A lone phenylalanine sits among acidic and small residues at this site on the target, a DUF2190 domain-containing protein from Enterobacterales. The binder is an 81-residue helical minibinder whose first two helices face the site's strands and loops. All structures and binding outcomes here are computed, not measured.

Target sequence: MNIPGLITGSRAEGDIVARSLVNHSTEEGFSAQAIDGSKLIIGVTTLVPASDGEVFDIIRSGLALVSYGADVALGDPLTANADGFAVPAAAGDWFIGYAEVPGTEGDIGSVWINPGQLAATTP

Starting binder sequence: SNMSLKERILLILMAADNLAWIRAQRQKGPLSDEEYKRLFDEALERKLQENGVSLSEVKEEDYQSAREEFLYKMNKYQAAQ

The predicted pose of the binder on its target:
């Protein structure tokens, strides 16, 4: 389900794929493809990809459609894989939100956007 | 909660196309129509198996109806790029 609340514009630093996860870039006003859970994930892209330097939209709140990069269970906290697609987060990962539907690699899934970070240590 | 068989097949076709595209991105260089078709056929087989759908159990009109809707959505997707 795709029910975005807040959508903001940004410029792409490098190519950014559709239905994927993004970070802030080091340059103000730019965003980059998320490639792991090592830093804040700020939102989900729409169905429109962006080439380097292009303006594009980022879904910052609500429910977003996102490509799954692995098996995902309902309610999993989701982070980025190397392609920028959503996968279950591990300890210490920044995540964009929680899976709204279960799925497998390649599914167009849904995430309830609630950015956060998992604890770095497992009990 | 219950989806029609056509709706299930449509979602399977869309997921297969998306998976094929994800895998195609990992291959550097030009992608021929034949190479994409191979990736799509492999992805479709996987998505059918994951969803427990056998095409032999599907009425031809249901499959053709789902395929027509899938092709319509592909054209809309390409136009949005």
């Amino acid at each position: 389900m795709n029910i975005p609340g807040l959508i903001t514009g940004s410029r792409a630093e490098g190519d950014i794929v559709a239905r994927s996860l993004v970070n802030h870039s080091t340059e103000e006003g730019f965003s980059a493809q998320a490639i792991d859970g090592s830093k804040l994930i700020i939102g989900v892209t729409t169905l429109v990809p962006a080439s380097d330097g292009e303006v594009f939209d980022i879904i910052r709140s609500g429910l977003a459609l996102v490509s799954y990069g692995a098996d995902v269970a309902l309610g999993d906290p989701l982070t980025a894989n190397a392609d920028g697609f959503a996968v279950p987060a591990a300890a210490g990962d920044w995540f964009i939100g929680y899976a709204e539907v279960p799925g497998t690699e390649g599914d167009i899934g849904s995430v309830w956007i609630n950015p956060g970070q998992l604890a770095a240590t497992t009990p | 909660s219950n989806m029609s068989l056509k709706e299930r097949i449509l979602l399977i076709l869309m997921a297969a196309d998306n998976l094929a595209w994800i895998r195609a991105q990992r291959q550097k260089g030009p992608l021929s129509d034949e190479e994409y078709k191979r990736l799509f056929d492999e992805a479709l087989e996987r998505k059918l198996q994951e969803n427990g759908v056998s095409l032999s159990e599907v009425k031809e009109e249901d499959y053709q109806s789902a395929r027509e809707e899938f092709l319509y959505k592909m054209n809309k997707y390409q136009a949005a790029q």

Each trial applies one or more swaps to the baseline, the best binder up to that point.

Trial 1 makes I22E+Y72A. On binder helix 1, I22 rests against target F85, while Y72 on helix 3 has no regular partner. Judged against the baseline, the pair confers greatly diminished predicted binding. No reliable pose emerges. A charge beside an aromatic ring is a plausible cause, though the swaps are not separated.

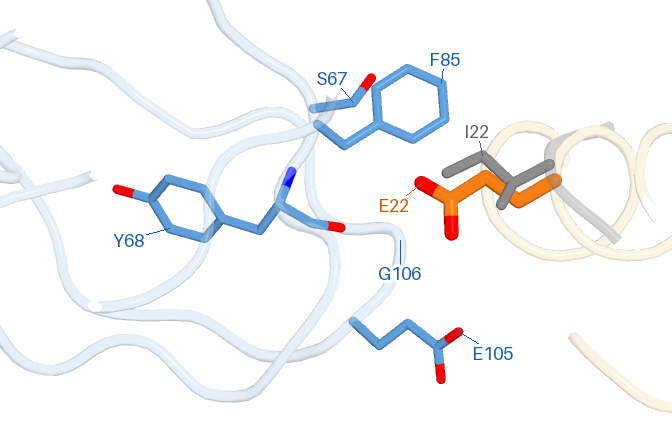
I22E, overlaid on the baseline pose near target F85 and E105, with the old side chain gray, the new one orange and target residues blue. Here and below, any dashes link polar atoms that lie close in one sampled model; the text follows the consensus of the predictions, so the two can differ.

Trial 2 makes N18V+Q25K on helix 1. Binder N18 hydrogen-bonds to target S67 and the G106 backbone and touches I108; binder Q25 grazes target V17. Looking at this pair, the predicted binding verdict is favorable, and the variant becomes the baseline. V18 lies against target S67, F85 and G106, and K25 forms a salt bridge with target D83. The pose shifts, bringing binder M14 onto target I108 and binder I22 onto target G69 and E105, while binder L19 leaves target G106 and binder R26 leaves target D83. The nonpolar packing, the new charge pair or both may contribute.

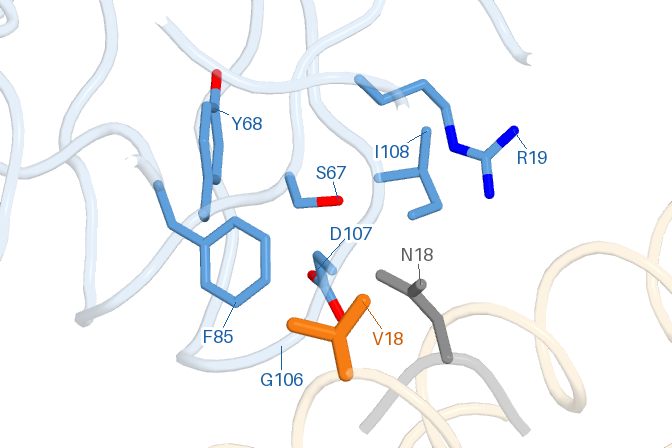
N18V among target S67, F85, G106 and I108.

Trial 3 makes A15E+K25L on helix 1. Binder A15 skims target G106, D107 and I108, and binder K25 pairs with target D83. For this variant, we'd expect binding to be much weaker than the baseline's. Its placement is uncertain, perhaps because one swap brings an acid near target D107 and the other removes a salt bridge.

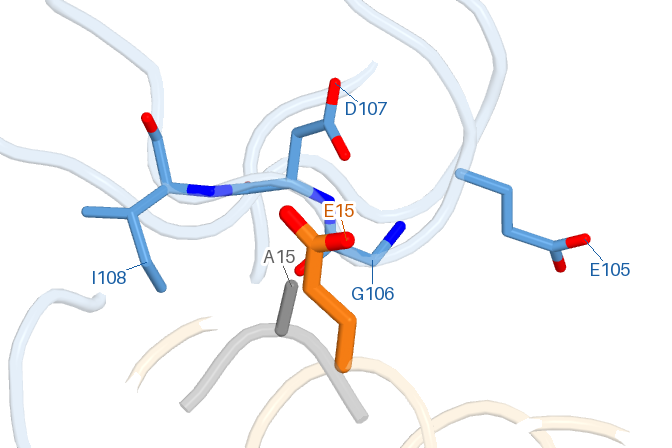
A15E, overlaid on the baseline pose near target G106, D107 and I108.

Trial 4 makes A15Q+K47Q. Binder A15 lies at the edge of target D107. From helix 2, K47 forms a salt bridge with that aspartate, touches target G106 and hydrogen-bonds to target T104 and the E105 backbone. The swaps are predicted to leave the binder holding far less tightly. No dependable complex results. Glutamine may crowd position 15, and it lacks the charge of lysine at 47.

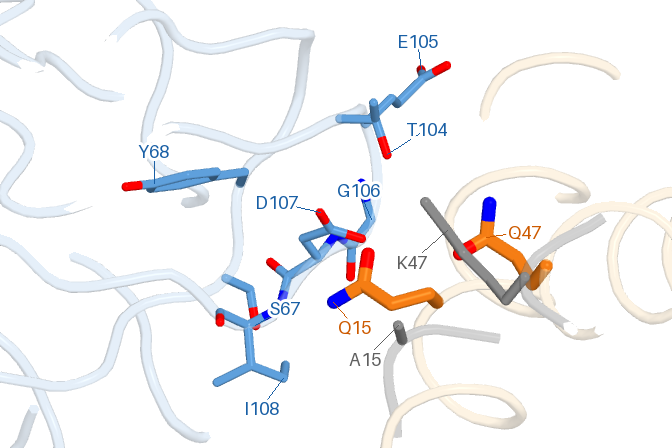
A15Q+K47Q, overlaid on the baseline pose near target T104 through I108.

Trial 5 makes V18I+E50F. Binder V18 nestles against target S67, F85 and G106; E50, on helix 2, hydrogen-bonds to target T104 close to the like-charged D107. Against the baseline, the pair confers sharply diminished modelled binding. The pose is unresolved. Both swaps add bulk, and either might exceed the available room.

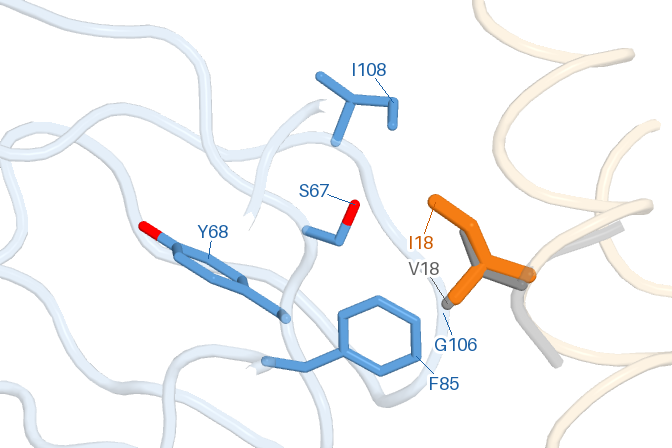
V18I beside target S67, F85 and G106.

Trial 6 makes W21S+K25H on helix 1. Binder W21 leans on target F85, and binder K25 pairs with target D83. The computed binding verdict is strongly unfavorable. The variant has no trustworthy placement, plausibly because serine gives up the aromatic surface and histidine, mostly neutral, is a poor substitute for lysine.

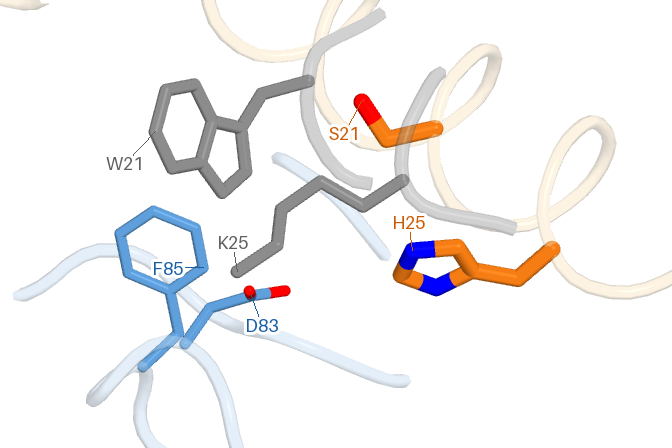
W21S+K25H, overlaid on the baseline pose near target D83 and F85.

Trial 7 makes E50N, replacing the binder glutamate that bonds to target T104 near D107. For this variant, we'd expect stronger binding than the baseline's, and the swap is carried forward. N50 only brushes target T104, while binder L11 and A15 settle against target I108 and D107, respectively. Relief of repulsion between acids probably outweighs the lost hydrogen bond.

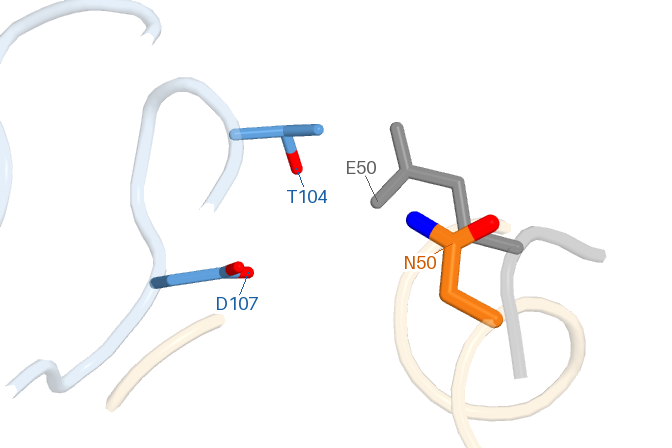
E50N beside target T104 and D107.

Trial 8 makes V18N, restoring the starting residue where valine meets target S67, F85 and G106. In the prediction, this leaves the binder attached far less tightly. N18 regains its hydrogen bonds to target S67 and the G106 backbone, and binder Y77 reaches target L47 and P49. However, binder W21 loses a hydrogen bond that it makes to target D83 in the baseline, binder I22 leaves target G69, and position 18 no longer meets target F85. In this background, asparagine may seat helix 1 less well.

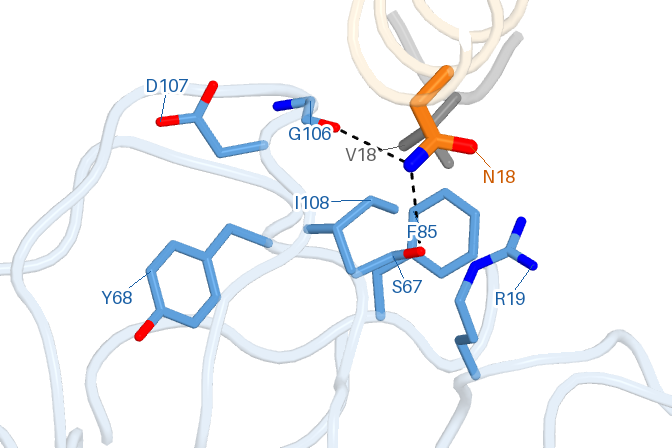
V18N among target R19, S67, F85 and G106.

Trial 9 makes L19E+R26Q on helix 1. Both original residues contact target E105, the leucine by packing and the arginine through a salt bridge. Relative to the baseline, the pair confers greatly reduced predicted binding. No clear pose is found. Adding an acid near target E105 while removing its positive partner likely creates repulsion.

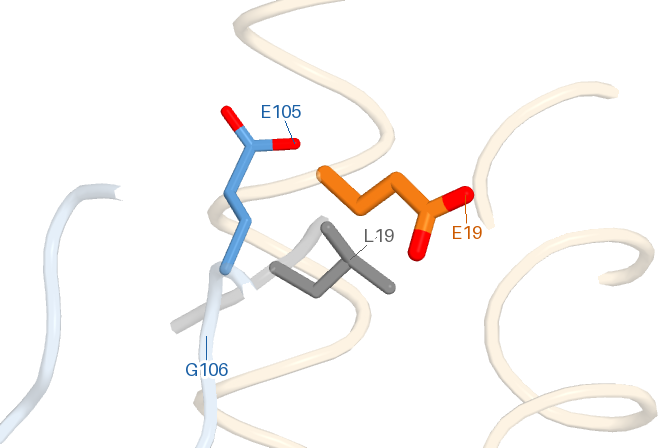
L19E, overlaid on the baseline pose near target E105 and G106.

Trial 10 makes K47Q alone, at the binder lysine that engages target T104 through D107. Looking at this swap, the modelled binding verdict is strongly unfavorable. The binder cannot be placed with confidence, so this change is damaging even without A15Q. Glutamine can still donate hydrogen bonds, which suggests that the charge or reach of lysine matters.

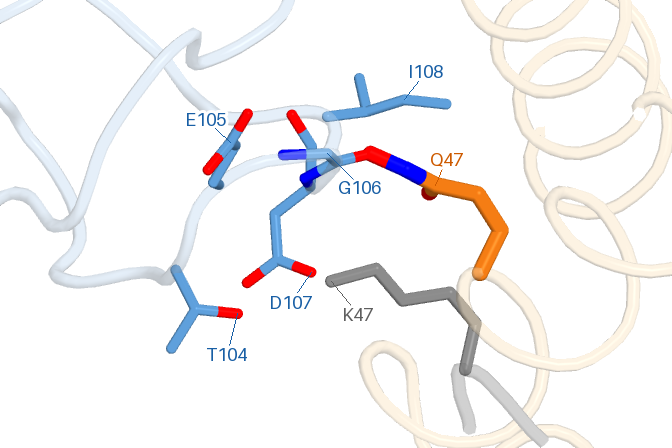
K47Q beside target T104, E105, G106 and D107.

Trial 11 makes V18D+R26Q. Binder V18 touches target S67, F85 and G106, and binder R26 pairs with target E105. We'd expect this variant to bind far more weakly than the baseline. Its docking is uncertain; a partly buried carboxylate, a lost salt bridge or both could be responsible.

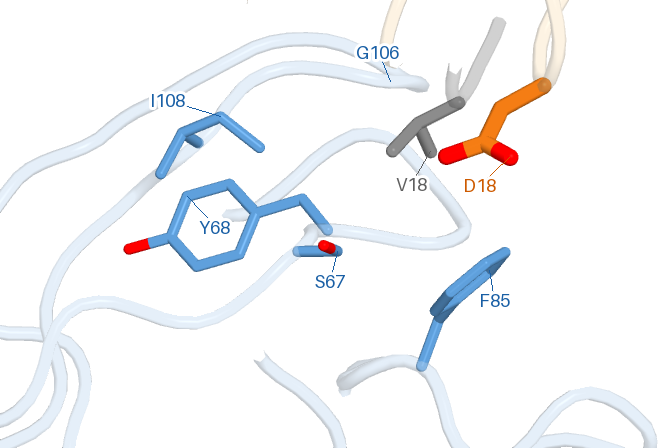
V18D, overlaid on the baseline pose near target S67, F85 and G106.

Trial 12 makes M14E+A15L, at helix 1 residues that rest on target I108 and D107, respectively. The swaps are predicted to leave the binder gripping much less tightly. No convincing arrangement appears. Glutamate is probably a poor partner for isoleucine, and leucine may not fit where alanine does.

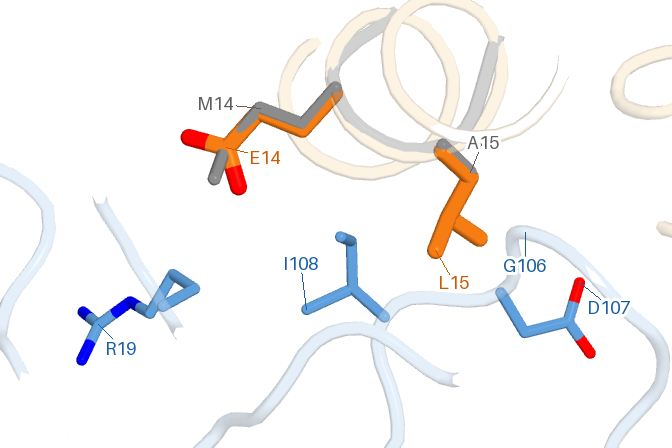
M14E+A15L, overlaid on the baseline pose near target R19, D107 and I108.

Trial 13 makes L19H, where the binder leucine lies along target E105. Judged against the baseline, the swap confers much diminished computed binding. H19 makes only glancing contact with target E105 and G106. Binder L11 and A15 part from target I108 and D107, and binder K47 loses its hydrogen bond to target T104. Leucine thus seems to help seat its neighbors in a way the polar ring cannot.

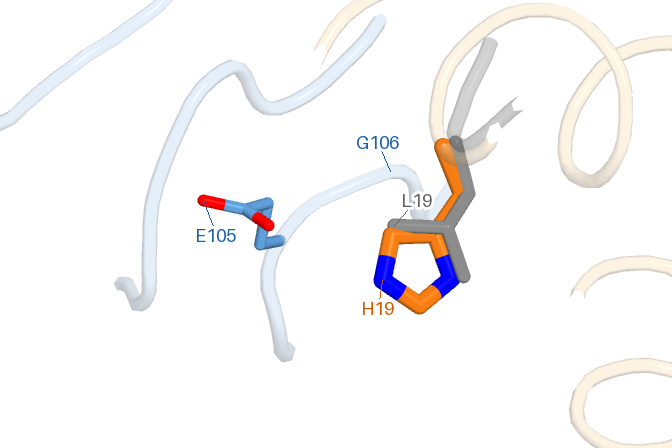
L19H beside target E105 and G106.

Trial 14 makes M14Y+K76A. Binder M14 touches target I108, and K76, on helix 3, forms a salt bridge with target D15. For this pair, the predicted binding verdict is heavily unfavorable. Without a reliable pose, the cause stays open: the rigid ring may fit worse than flexible methionine, or the missing charge pair may matter.

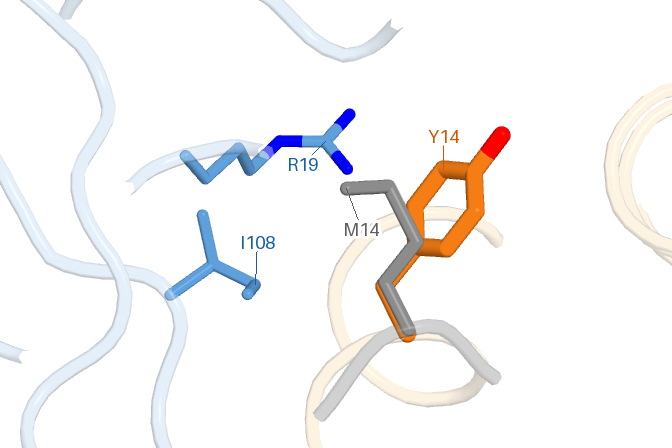
M14Y beside target R19 and I108.

Trial 15 makes R23E+K47V. Binder R23, on helix 1, has no consistent target contact, whereas binder K47 spans target T104 through D107. For this variant, expected binding is much weaker than the baseline's. The complex is poorly defined. Loss of the lysine could suffice, as in trial 10, although R23E also makes the binder more negative opposite an acidic site.

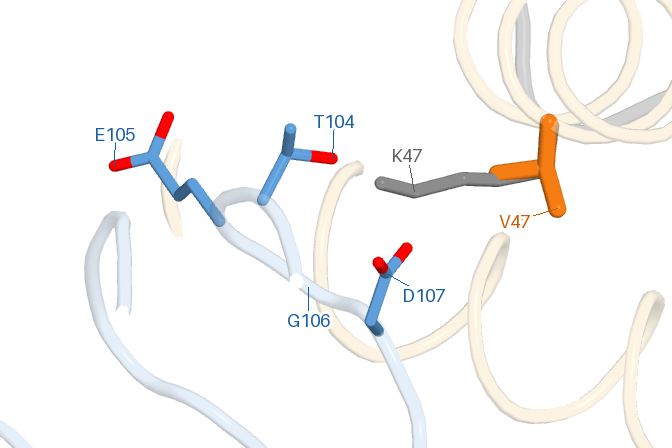
K47V, overlaid on the baseline pose near target T104 through D107.

Trial 16 makes R26K, at the binder arginine paired with target E105. As modelled, the swap leaves the binder holding far less tightly. K26 keeps the salt bridge, so the contacts do not explain the drop. Positive charge alone appears insufficient here.

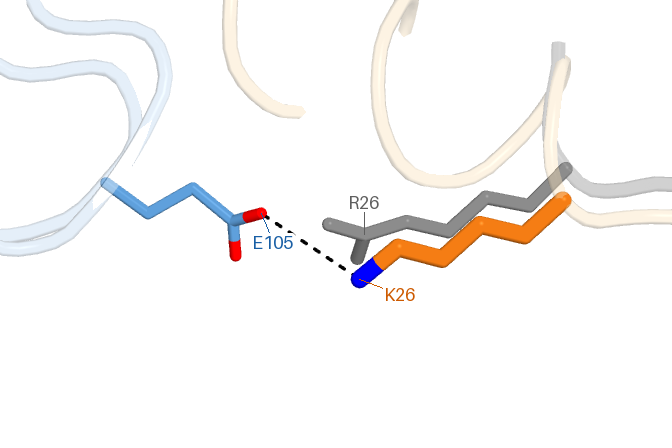
R26K beside target E105.

Trial 17 makes V18D+L19E. Binder V18 sits against target S67, F85 and G106, and binder L19 against target E105. Compared with the baseline, the pair confers severely diminished predicted binding. No credible pose remains, probably because adjacent acids replace nonpolar packing next to an already negative surface.

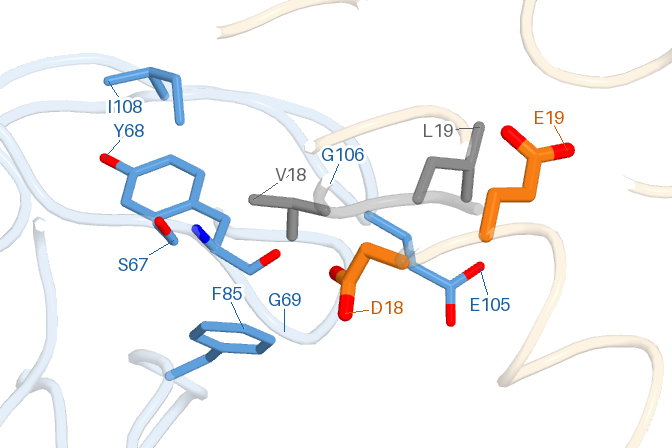
V18D+L19E, overlaid on the baseline pose near target S67, F85, E105 and G106.

Trial 18 makes V18N+Y36I. Binder V18 contacts target S67, F85 and G106, while Y36, on helix 2, has no lasting contact with the target. Looking at this pair, the predicted binding verdict is strongly favorable, and both swaps are kept. N18 hydrogen-bonds to target S67 and the G106 backbone while packing against F85 and G106. Binder K25 loses its packing against target D83 but retains the salt bridge, and binder I36 finds no steady partner either.

This variant differs from that of trial 8 only by Y36I, so that swap accounts for the reversal when N18 is present. Its contacts do not show why. It may alter how the binder's helices fit together, letting N18 keep both its hydrogen bonds and its contact with target F85. Y36I is untested alongside V18.

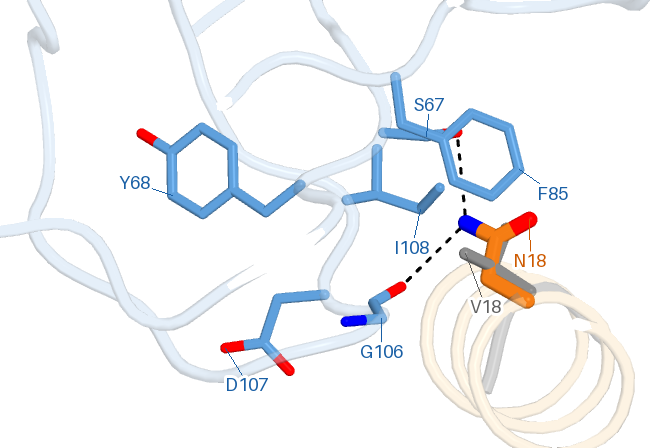
V18N among target S67, F85, G106 and I108.

The best design overall comes from trial 18. It differs from the start by Q25K+Y36I+E50N, has a confidently modelled interface and is predicted to bind far better.

Final binder sequence: SNMSLKERILLILMAADNLAWIRAKRQKGPLSDEEIKRLFDEALERKLQNNGVSLSEVKEEDYQSAREEFLYKMNKYQAAQ

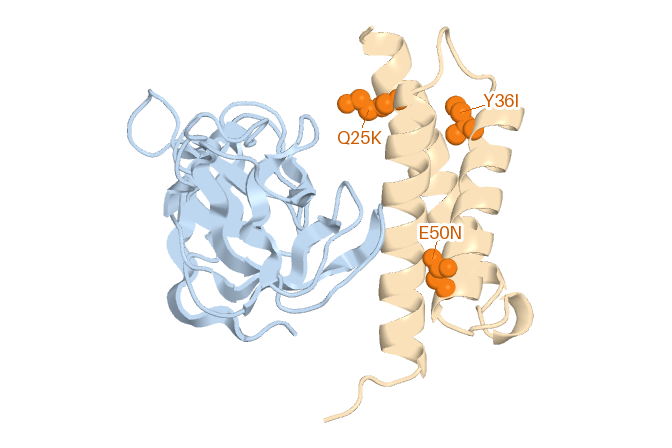
The whole final complex, with the target pale blue, the binder pale orange and side chains that differ from the start as orange spheres.

The predictions favor a binder that surrounds target F85 with nonpolar side chains and meets the nearby acids with positive ones. Binder W21 and I22 cover the phenylalanine, binder L11 and M14 cover target I108, and a small A15 and an aliphatic L19 fit against target D107 and E105. Binder K25, R26 and K47 pair with target D83, E105 and D107, respectively. Single swaps support leucine at 19, arginine over lysine at 26, lysine at 47 and neutral asparagine over glutamate at 50; the preferences at 14, 15, 21, 22 and 25 rest on paired swaps and contacts, and that at 11 on contacts alone.

Binder position 18, facing target S67 and G106, appears to need a compact, uncharged residue. Valine is preferred when the binder has Y36, but asparagine together with I36 gives the best predicted binding. The predictions disfavor variants that put acids on the contact face of helix 1, add bulk at 14, 15 or 18, or remove the basic residues facing the target's carboxylates.